# Binder edits at the surface of RuvX

The binder covers a patch of β-strands, with neighboring loops and helices, on the Holliday junction resolvase RuvX from Candidatus Verstraetearchaeota. It is a 63-residue minibinder with three helices. All structures here are computed, and every effect on binding is a prediction rather than a measurement.

Target sequence: MRALCVSNPLKVLRNEFFDFVVIGLDPGRRTGIAILADGELIEAYTVSEDELEREIAKILEDYPTHLIVFRIGKGTVPEKAILQIKRDERAKVEFVHEARMELPTKYRIKGLPKDARSALIIALSGAVGRPS

Starting binder: MPDYDALSPGFLANAPFFLGYSDAELRAMLEAIRDRYRRFLDDETFDRRADAFIEYVAERKAQ

The two are predicted to dock like this:
């Protein structure tokens, strides 16, 4: 049996459960996506508009976490995608202004698509861009 | 001094992503997830972690 990676519930929870996951979305003809799990950049990429709902469903399934925050930049995201996110009890949707910032060194990746880089900045924009 | 030993590595690593939240918003966020931690943490331990997180975020805002 290959289930040895799930043979210890405490070990699985320690290794596979994130306290928080933050997702940046940059809407557009292609939607940029950045996935950060407990501060680690896991992926940054783009999807077409018709792939977005399937990709959101995959993200919600693939990242066991107590809270997942979707930060959405300026632009139009289909209402169906927003409703899909809101059906998950762990999920929170925030609409943010993309901050004017340099990416921290640990998040700088060469060759990153422009929309994916913007999604990463959007994910970080809750750090600096909200009036409080 | 705040009890930062109460913070998990995951909470600590996430603090920069919530610098835009007020203390009240942080408290509301943490209350919304309390039940998901009850299998692992009693409420007193969760409270110490939540208080530490809010204070840590507040210190980061001041820097």

Each step edits the template, the best design so far, and is compared with it. Residues belong to the binder unless marked as the target's.

## Step 1: R36N

Arg36, in helix 2, packs against target His66 and hydrogen-bonds to the backbone of target His66 and Glu89. Asparagine here is predicted to impair binding. No reliable pose emerges; the shorter side chain may not span both backbone sites.

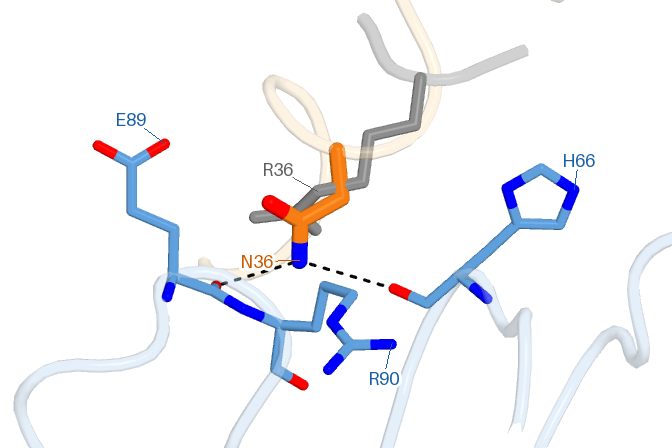
R36N near target His66 and Glu89, with the old side chain gray, the new one orange and target residues blue. In every panel, a dashed line is a polar contact in that particular model; a bond that most other predictions lack is treated as absent in the text.

## Step 2: N14A

Asn14, in helix 1, rests on target Phe20 and hydrogen-bonds to target Asp38. The edit is predicted to impair binding, leaving the binder's placement uncertain. Alanine lacks the amide, so the lost hydrogen bond is a plausible cause.

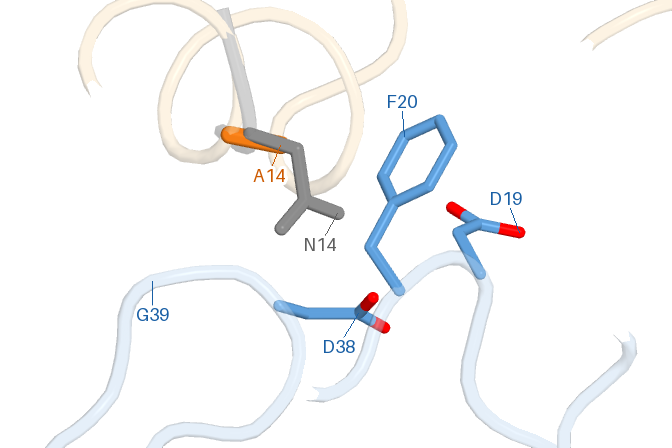
N14A beside target Phe20 and Asp38.

## Step 3: P16S/L19F/R36L/F40L

Pro16 grazes target Ala127, and Leu19 packs against it. Arg36 bonds to the target backbone, while Phe40 brushes target His66. Together, the edits are predicted to impair binding severely. No dependable pose results. Leucine cannot replace the arginine's side-chain hydrogen bonds, though any of the edits could contribute.

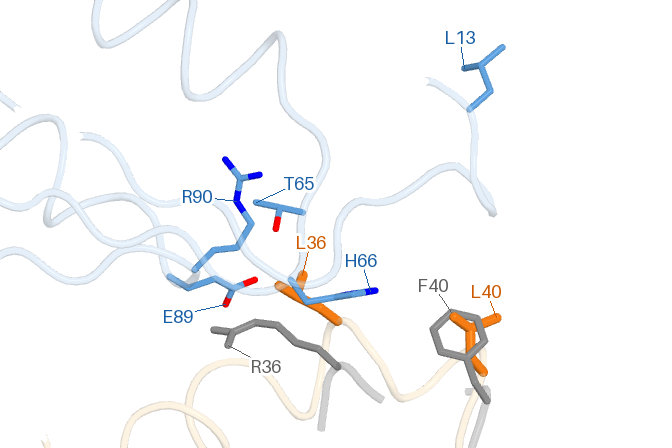
R36L and F40L near target His66 and Glu89.

## Step 4: A32M

Ala32, in helix 2, makes no lasting target contact. Methionine is predicted to improve binding and enters the template. It reaches target Lys92, probably laying its flexible, nonpolar side chain along the lysine's hydrocarbon stem.

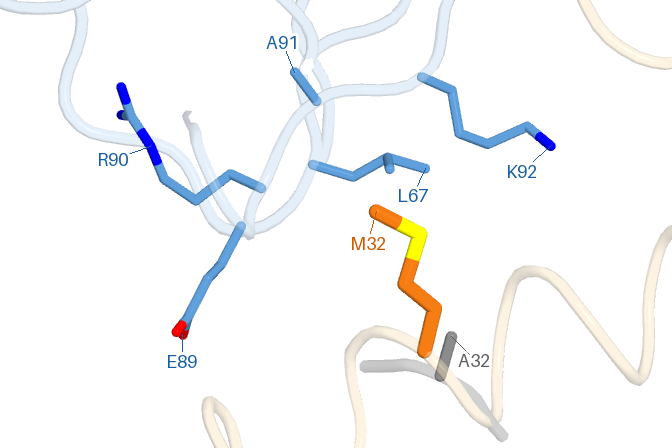
A32M near target Leu67 and Lys92.

## Step 5: N14D/P16I/M29R/I33V

Asn14 bonds to target Asp38, Pro16 skims target Ala127, and Met29 and Ile33 cover target Phe20 and Leu67. This set is predicted to impair binding greatly, and gives no trustworthy pose. Possible causes include an aspartate facing target Asp38 and an arginine on a nonpolar patch.

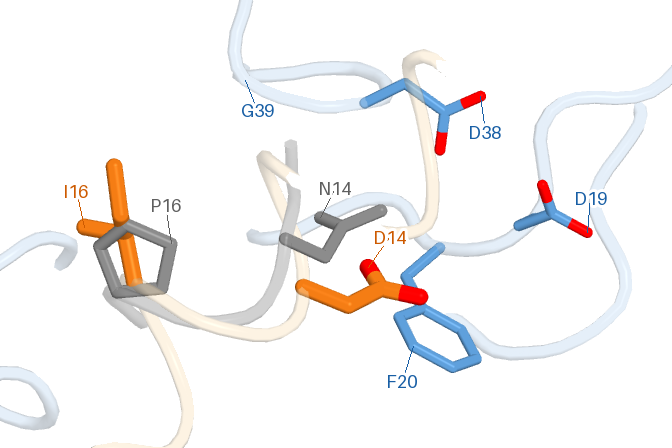
N14D and P16I, overlaid on the template's pose, near target Phe20 and Asp38.

## Step 6: R36N

With Met32 now present, Arg36 lies against target His66 and bonds to the backbone of target Glu89. Asparagine is predicted to impair binding sharply. The complex is again poorly defined, so Met32 does not appear to compensate for the arginine's loss.

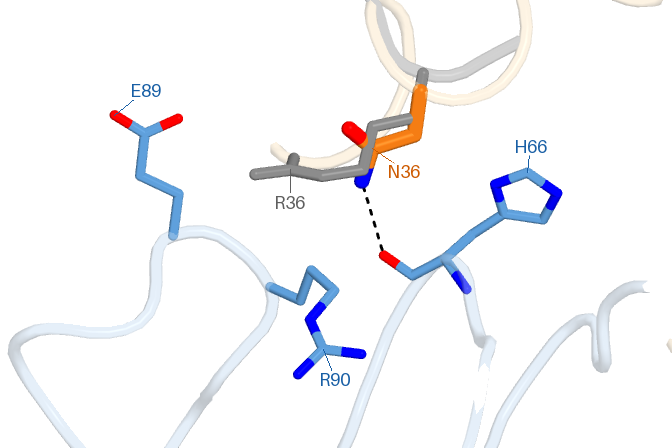
R36N in the Met32 template, near target His66 and Glu89.

## Step 7: N14H/D23E/L30F/M32A

Asn14 contacts target Phe20 and Asp38, Asp23 has no steady partner, Leu30 grazes target Phe20, and Met32 meets target Lys92. The combination is predicted to impair binding heavily. No convincing pose is found. Undoing A32M and replacing the Asn14 amide are both plausible costs.

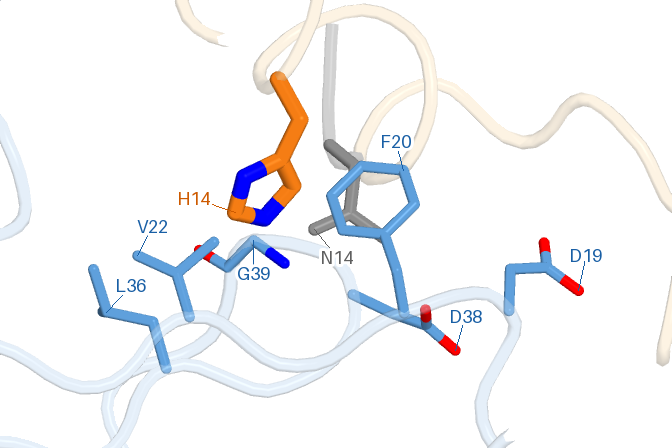
N14H beside target Phe20 and Asp38.

## Step 8: N14Q/F18H/L19R/G20S

Asn14 bonds to target Asp38, Phe18 packs against target Phe20 and Val69, and Leu19 against target Ala127. Gly20 shares a backbone hydrogen bond with target Gly126. These edits are predicted to impair binding markedly, with no reliable placement. Polar side chains may suit the nonpolar contacts poorly, although no edit is isolated.

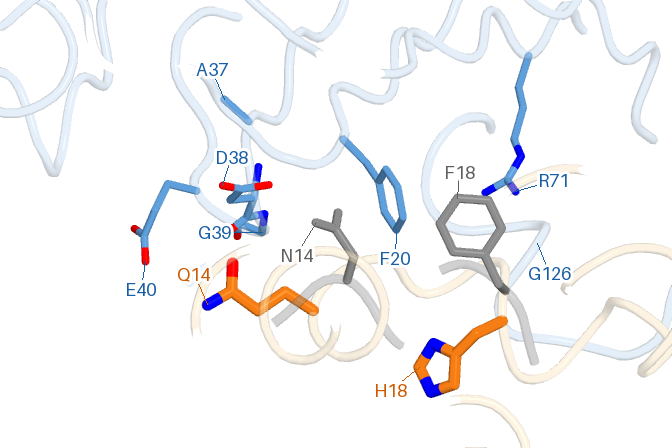
N14Q and F18H, overlaid on the template's pose, near target Phe20, Asp38 and Arg71.

## Step 9: F11M/L30F/R36N/F40E

Phe11 lies on target Asp19 and Phe20, which Leu30 only skims. Arg36 contacts target His66 and Glu89, and Phe40 brushes that histidine. The set is predicted to improve binding, and the whole of it is carried forward.

Met11 keeps the packing and makes a backbone hydrogen bond with target Asp19, while Phe30 settles against target Phe20. Asn36 packs against target His66 and bonds to its backbone, and Glu40 also hydrogen-bonds to this histidine. R36N fares poorly alone, so its companions apparently compensate, but the credit cannot be divided.

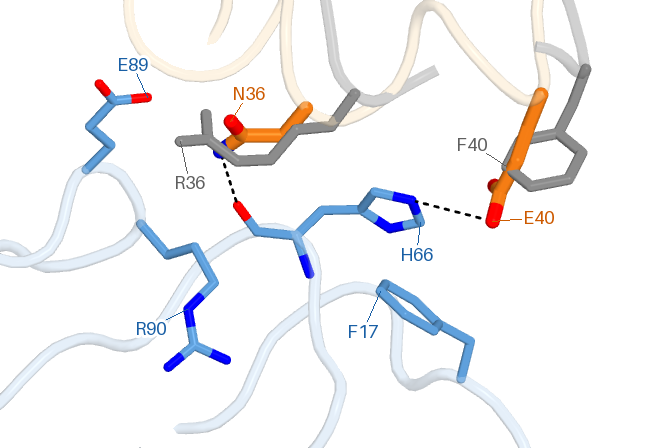
R36N and F40E near target His66 and Glu89.

## Step 10: F18W

Phe18, in helix 1, sits on target Phe20 and Val69. Tryptophan is predicted to impair binding substantially. It keeps these contacts and adds target Leu67, and the Gly20 backbone gains a hydrogen bond to target Arg130. However, Met11 loses its backbone bond with target Asp19, suggesting that the larger ring shifts the binder's seating.

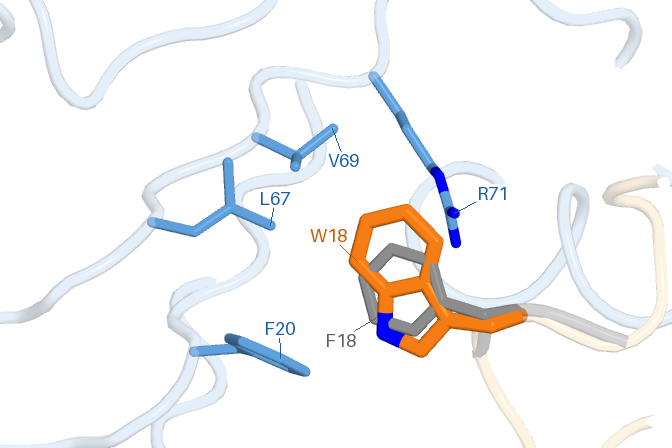
F18W against target Phe20, Leu67 and Val69.

## Step 11: M11F/F17Y/I33K/F53Y

Met11 contacts target Asp19 and Phe20. Phe17 nestles among target Val22, Leu36, Gly39 and Leu124, with a backbone hydrogen bond to target Arg71. Ile33 covers target Phe20 and Leu67, and Phe53 touches target Phe20. The edits are predicted to impair binding severely. The pose becomes uncertain, perhaps because hydroxyls and a charge enter nonpolar sites.

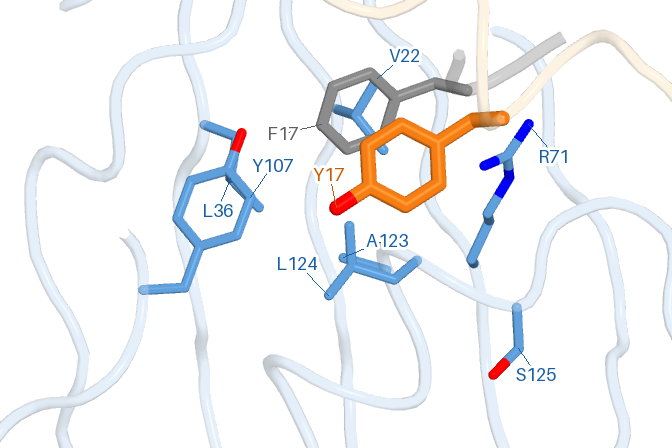
F17Y, overlaid on the template's pose, among target Val22, Leu36 and Leu124.

## Step 12: R60L

Arg60, in helix 3, has no steady contact with the target. Leucine is predicted to improve binding and joins the template. It has no steady partner there either, so the contacts do not explain the gain.

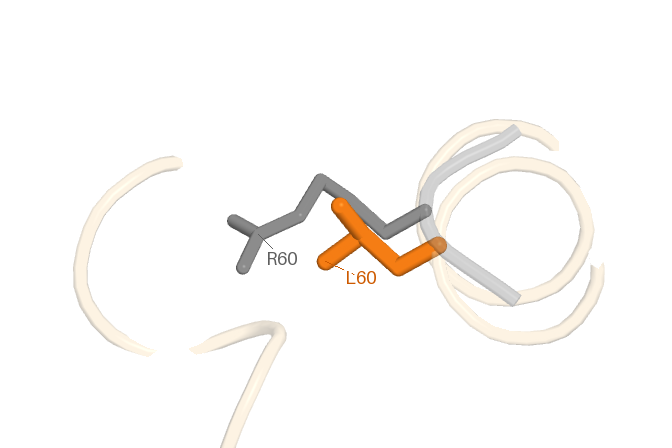
R60L, with no target residue close enough to be drawn.

## Step 13: F17W/L19I/Y21Q/M29K

Phe17 occupies its nonpolar site, and Leu19 meets target Ala127. Tyr21 packs against target Lys92 and Glu94, hydrogen-bonding to the latter, while Met29 covers target Phe20 and Leu67. Jointly, the edits are predicted to impair binding greatly, and no credible pose remains. Crowding at 17, loss of the ring at 21 or charge at 29 could each contribute.

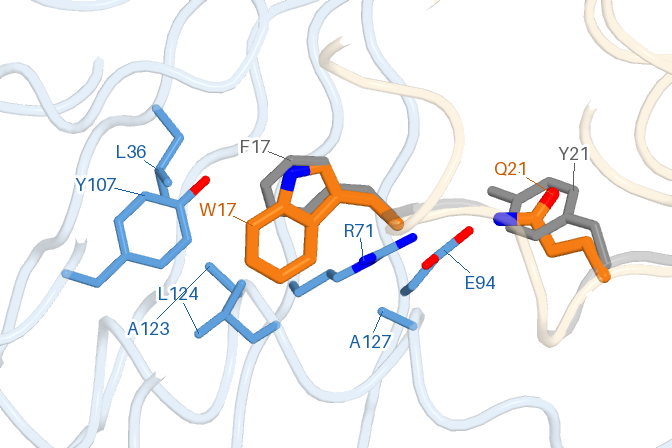
F17W and Y21Q, overlaid on the template's pose, near target Leu36, Glu94 and Leu124.

## Step 14: F30Y

Phe30, in helix 2, packs against target Phe20. Tyrosine is predicted to leave binding essentially unchanged, and the template keeps phenylalanine. The ring contact persists, which may explain the tolerance, although target Asp19 loses its packing with Met11 and its hydrogen bond with Tyr37.

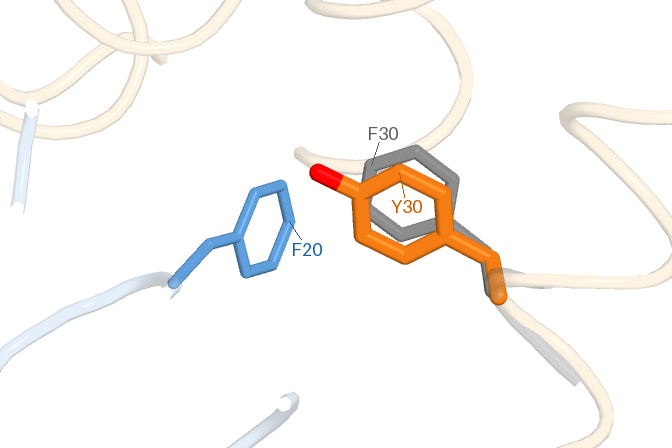
F30Y beside target Phe20.

## Step 15: M11W

In the current template, Met11 rests on target Asp19. The edit is predicted to impair binding. Trp11 hydrogen-bonds to target Asp19 and packs against it and target Phe20, while Asn36 gains a backbone bond with target His66. Yet Met29 and Phe30 both lose target Phe20, so the bulky ring may displace more useful packing.

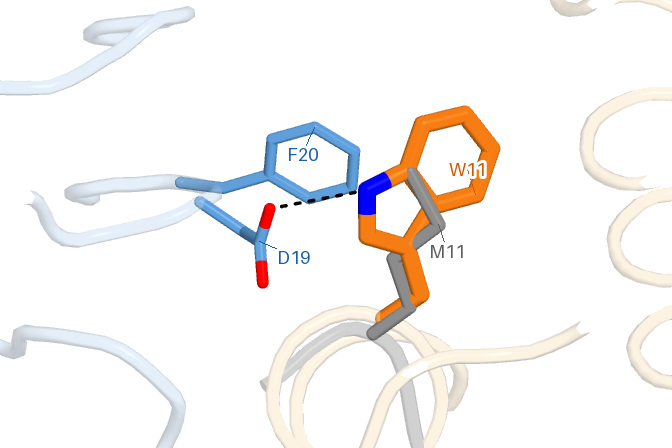
M11W beside target Asp19 and Phe20.

## Step 16: I33F

Ile33, in helix 2, contacts target Phe20 and Leu67. Phenylalanine is predicted to impair binding sharply. The model offers no dependable pose; the ring, though nonpolar, is probably too large or wrongly shaped for this space.

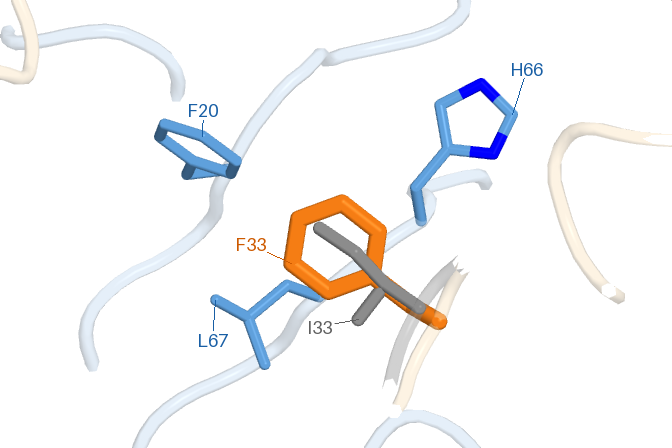
I33F near target Phe20, His66 and Leu67.

## Step 17: Y21R

Tyr21, in the loop after helix 1, lies along target Lys92 and Glu94 and hydrogen-bonds to the glutamate. Arginine is predicted to impair binding considerably. It forms a salt bridge with target Glu94 but sits near the positive target Arg71, and Ile33 loses contact with target Phe20. Repulsion and lost packing likely outweigh the new ion pair.

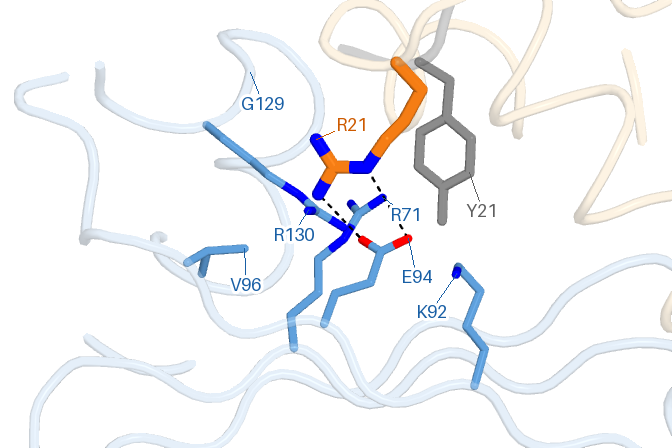
Y21R among target Arg71, Lys92 and Glu94.

## Step 18: F17M/E25Q/I33T/R49Y

Phe17 packs among target Val22, Leu36, Gly39 and Leu124, and Ile33 against target Phe20 and Leu67. Glu25 and Arg49 have no steady target partners. This combination is predicted to impair binding heavily, with no well-defined complex. Poorer nonpolar packing at 17 and 33 is a plausible, untested cause.

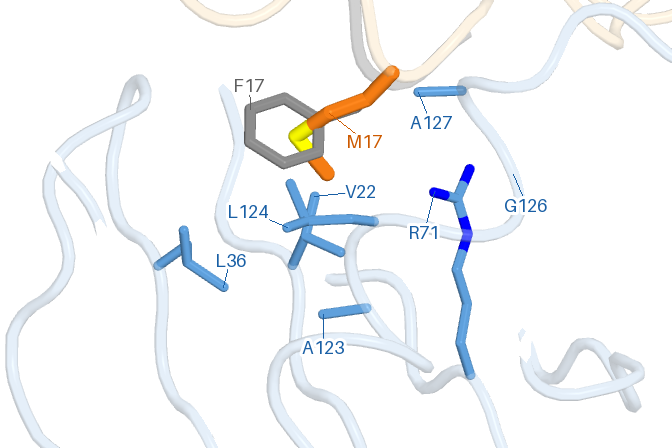
F17M, overlaid on the template's pose, among target Val22, Leu36 and Leu124.

## Final design: F11M/L30F/A32M/R36N/F40E/R60L

The best design is the template from step 12. It has a confidently modeled interface and is predicted to bind far better than the starting binder.

Final binder: MPDYDALSPGMLANAPFFLGYSDAELRAMFEMIRDNYRRELDDETFDRRADAFIEYVAELKAQ

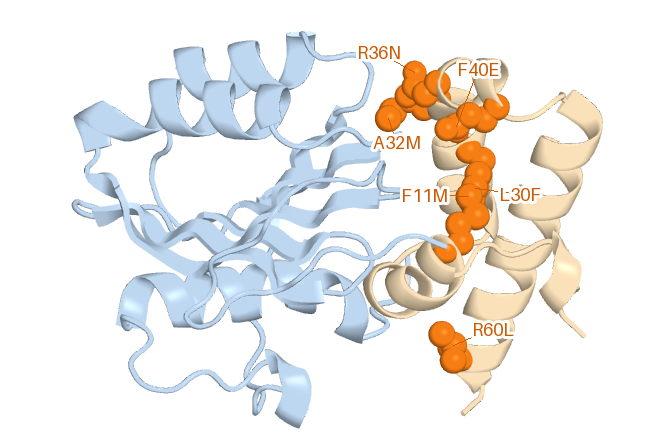
The final complex, with the target pale blue, the binder pale orange and side chains that differ from the start as orange spheres.

## What the predictions favor

The interface centers on target Phe20, surrounded by the binder's Asn14, Phe18, Met29, Phe30, Ile33 and Phe53. The predictions favor nonpolar packing of the right size here: phenylalanine over tryptophan at 18, isoleucine over phenylalanine at 33, and methionine over tryptophan at nearby 11. Position 30 accepts phenylalanine or tyrosine. Phe17 fills a neighboring nonpolar site; every variant replacing it fares poorly, though always with other edits.

Around this core, the favored design pairs Asn14 with target Asp38, Ser8 and Tyr37 with target Asp19, and Tyr21 with target Glu94. Met32 adds packing against target Lys92. Asn36 and Glu40 engage target His66, but asparagine is favored only alongside the other step 9 edits. Leucine is preferred at 60 for reasons the interface does not reveal.

The predictions argue against oversized rings near target Phe20, removing the amide at 14, and placing a positive charge beside target Arg71. Less directly, they also disfavor charged side chains at 29 and 33.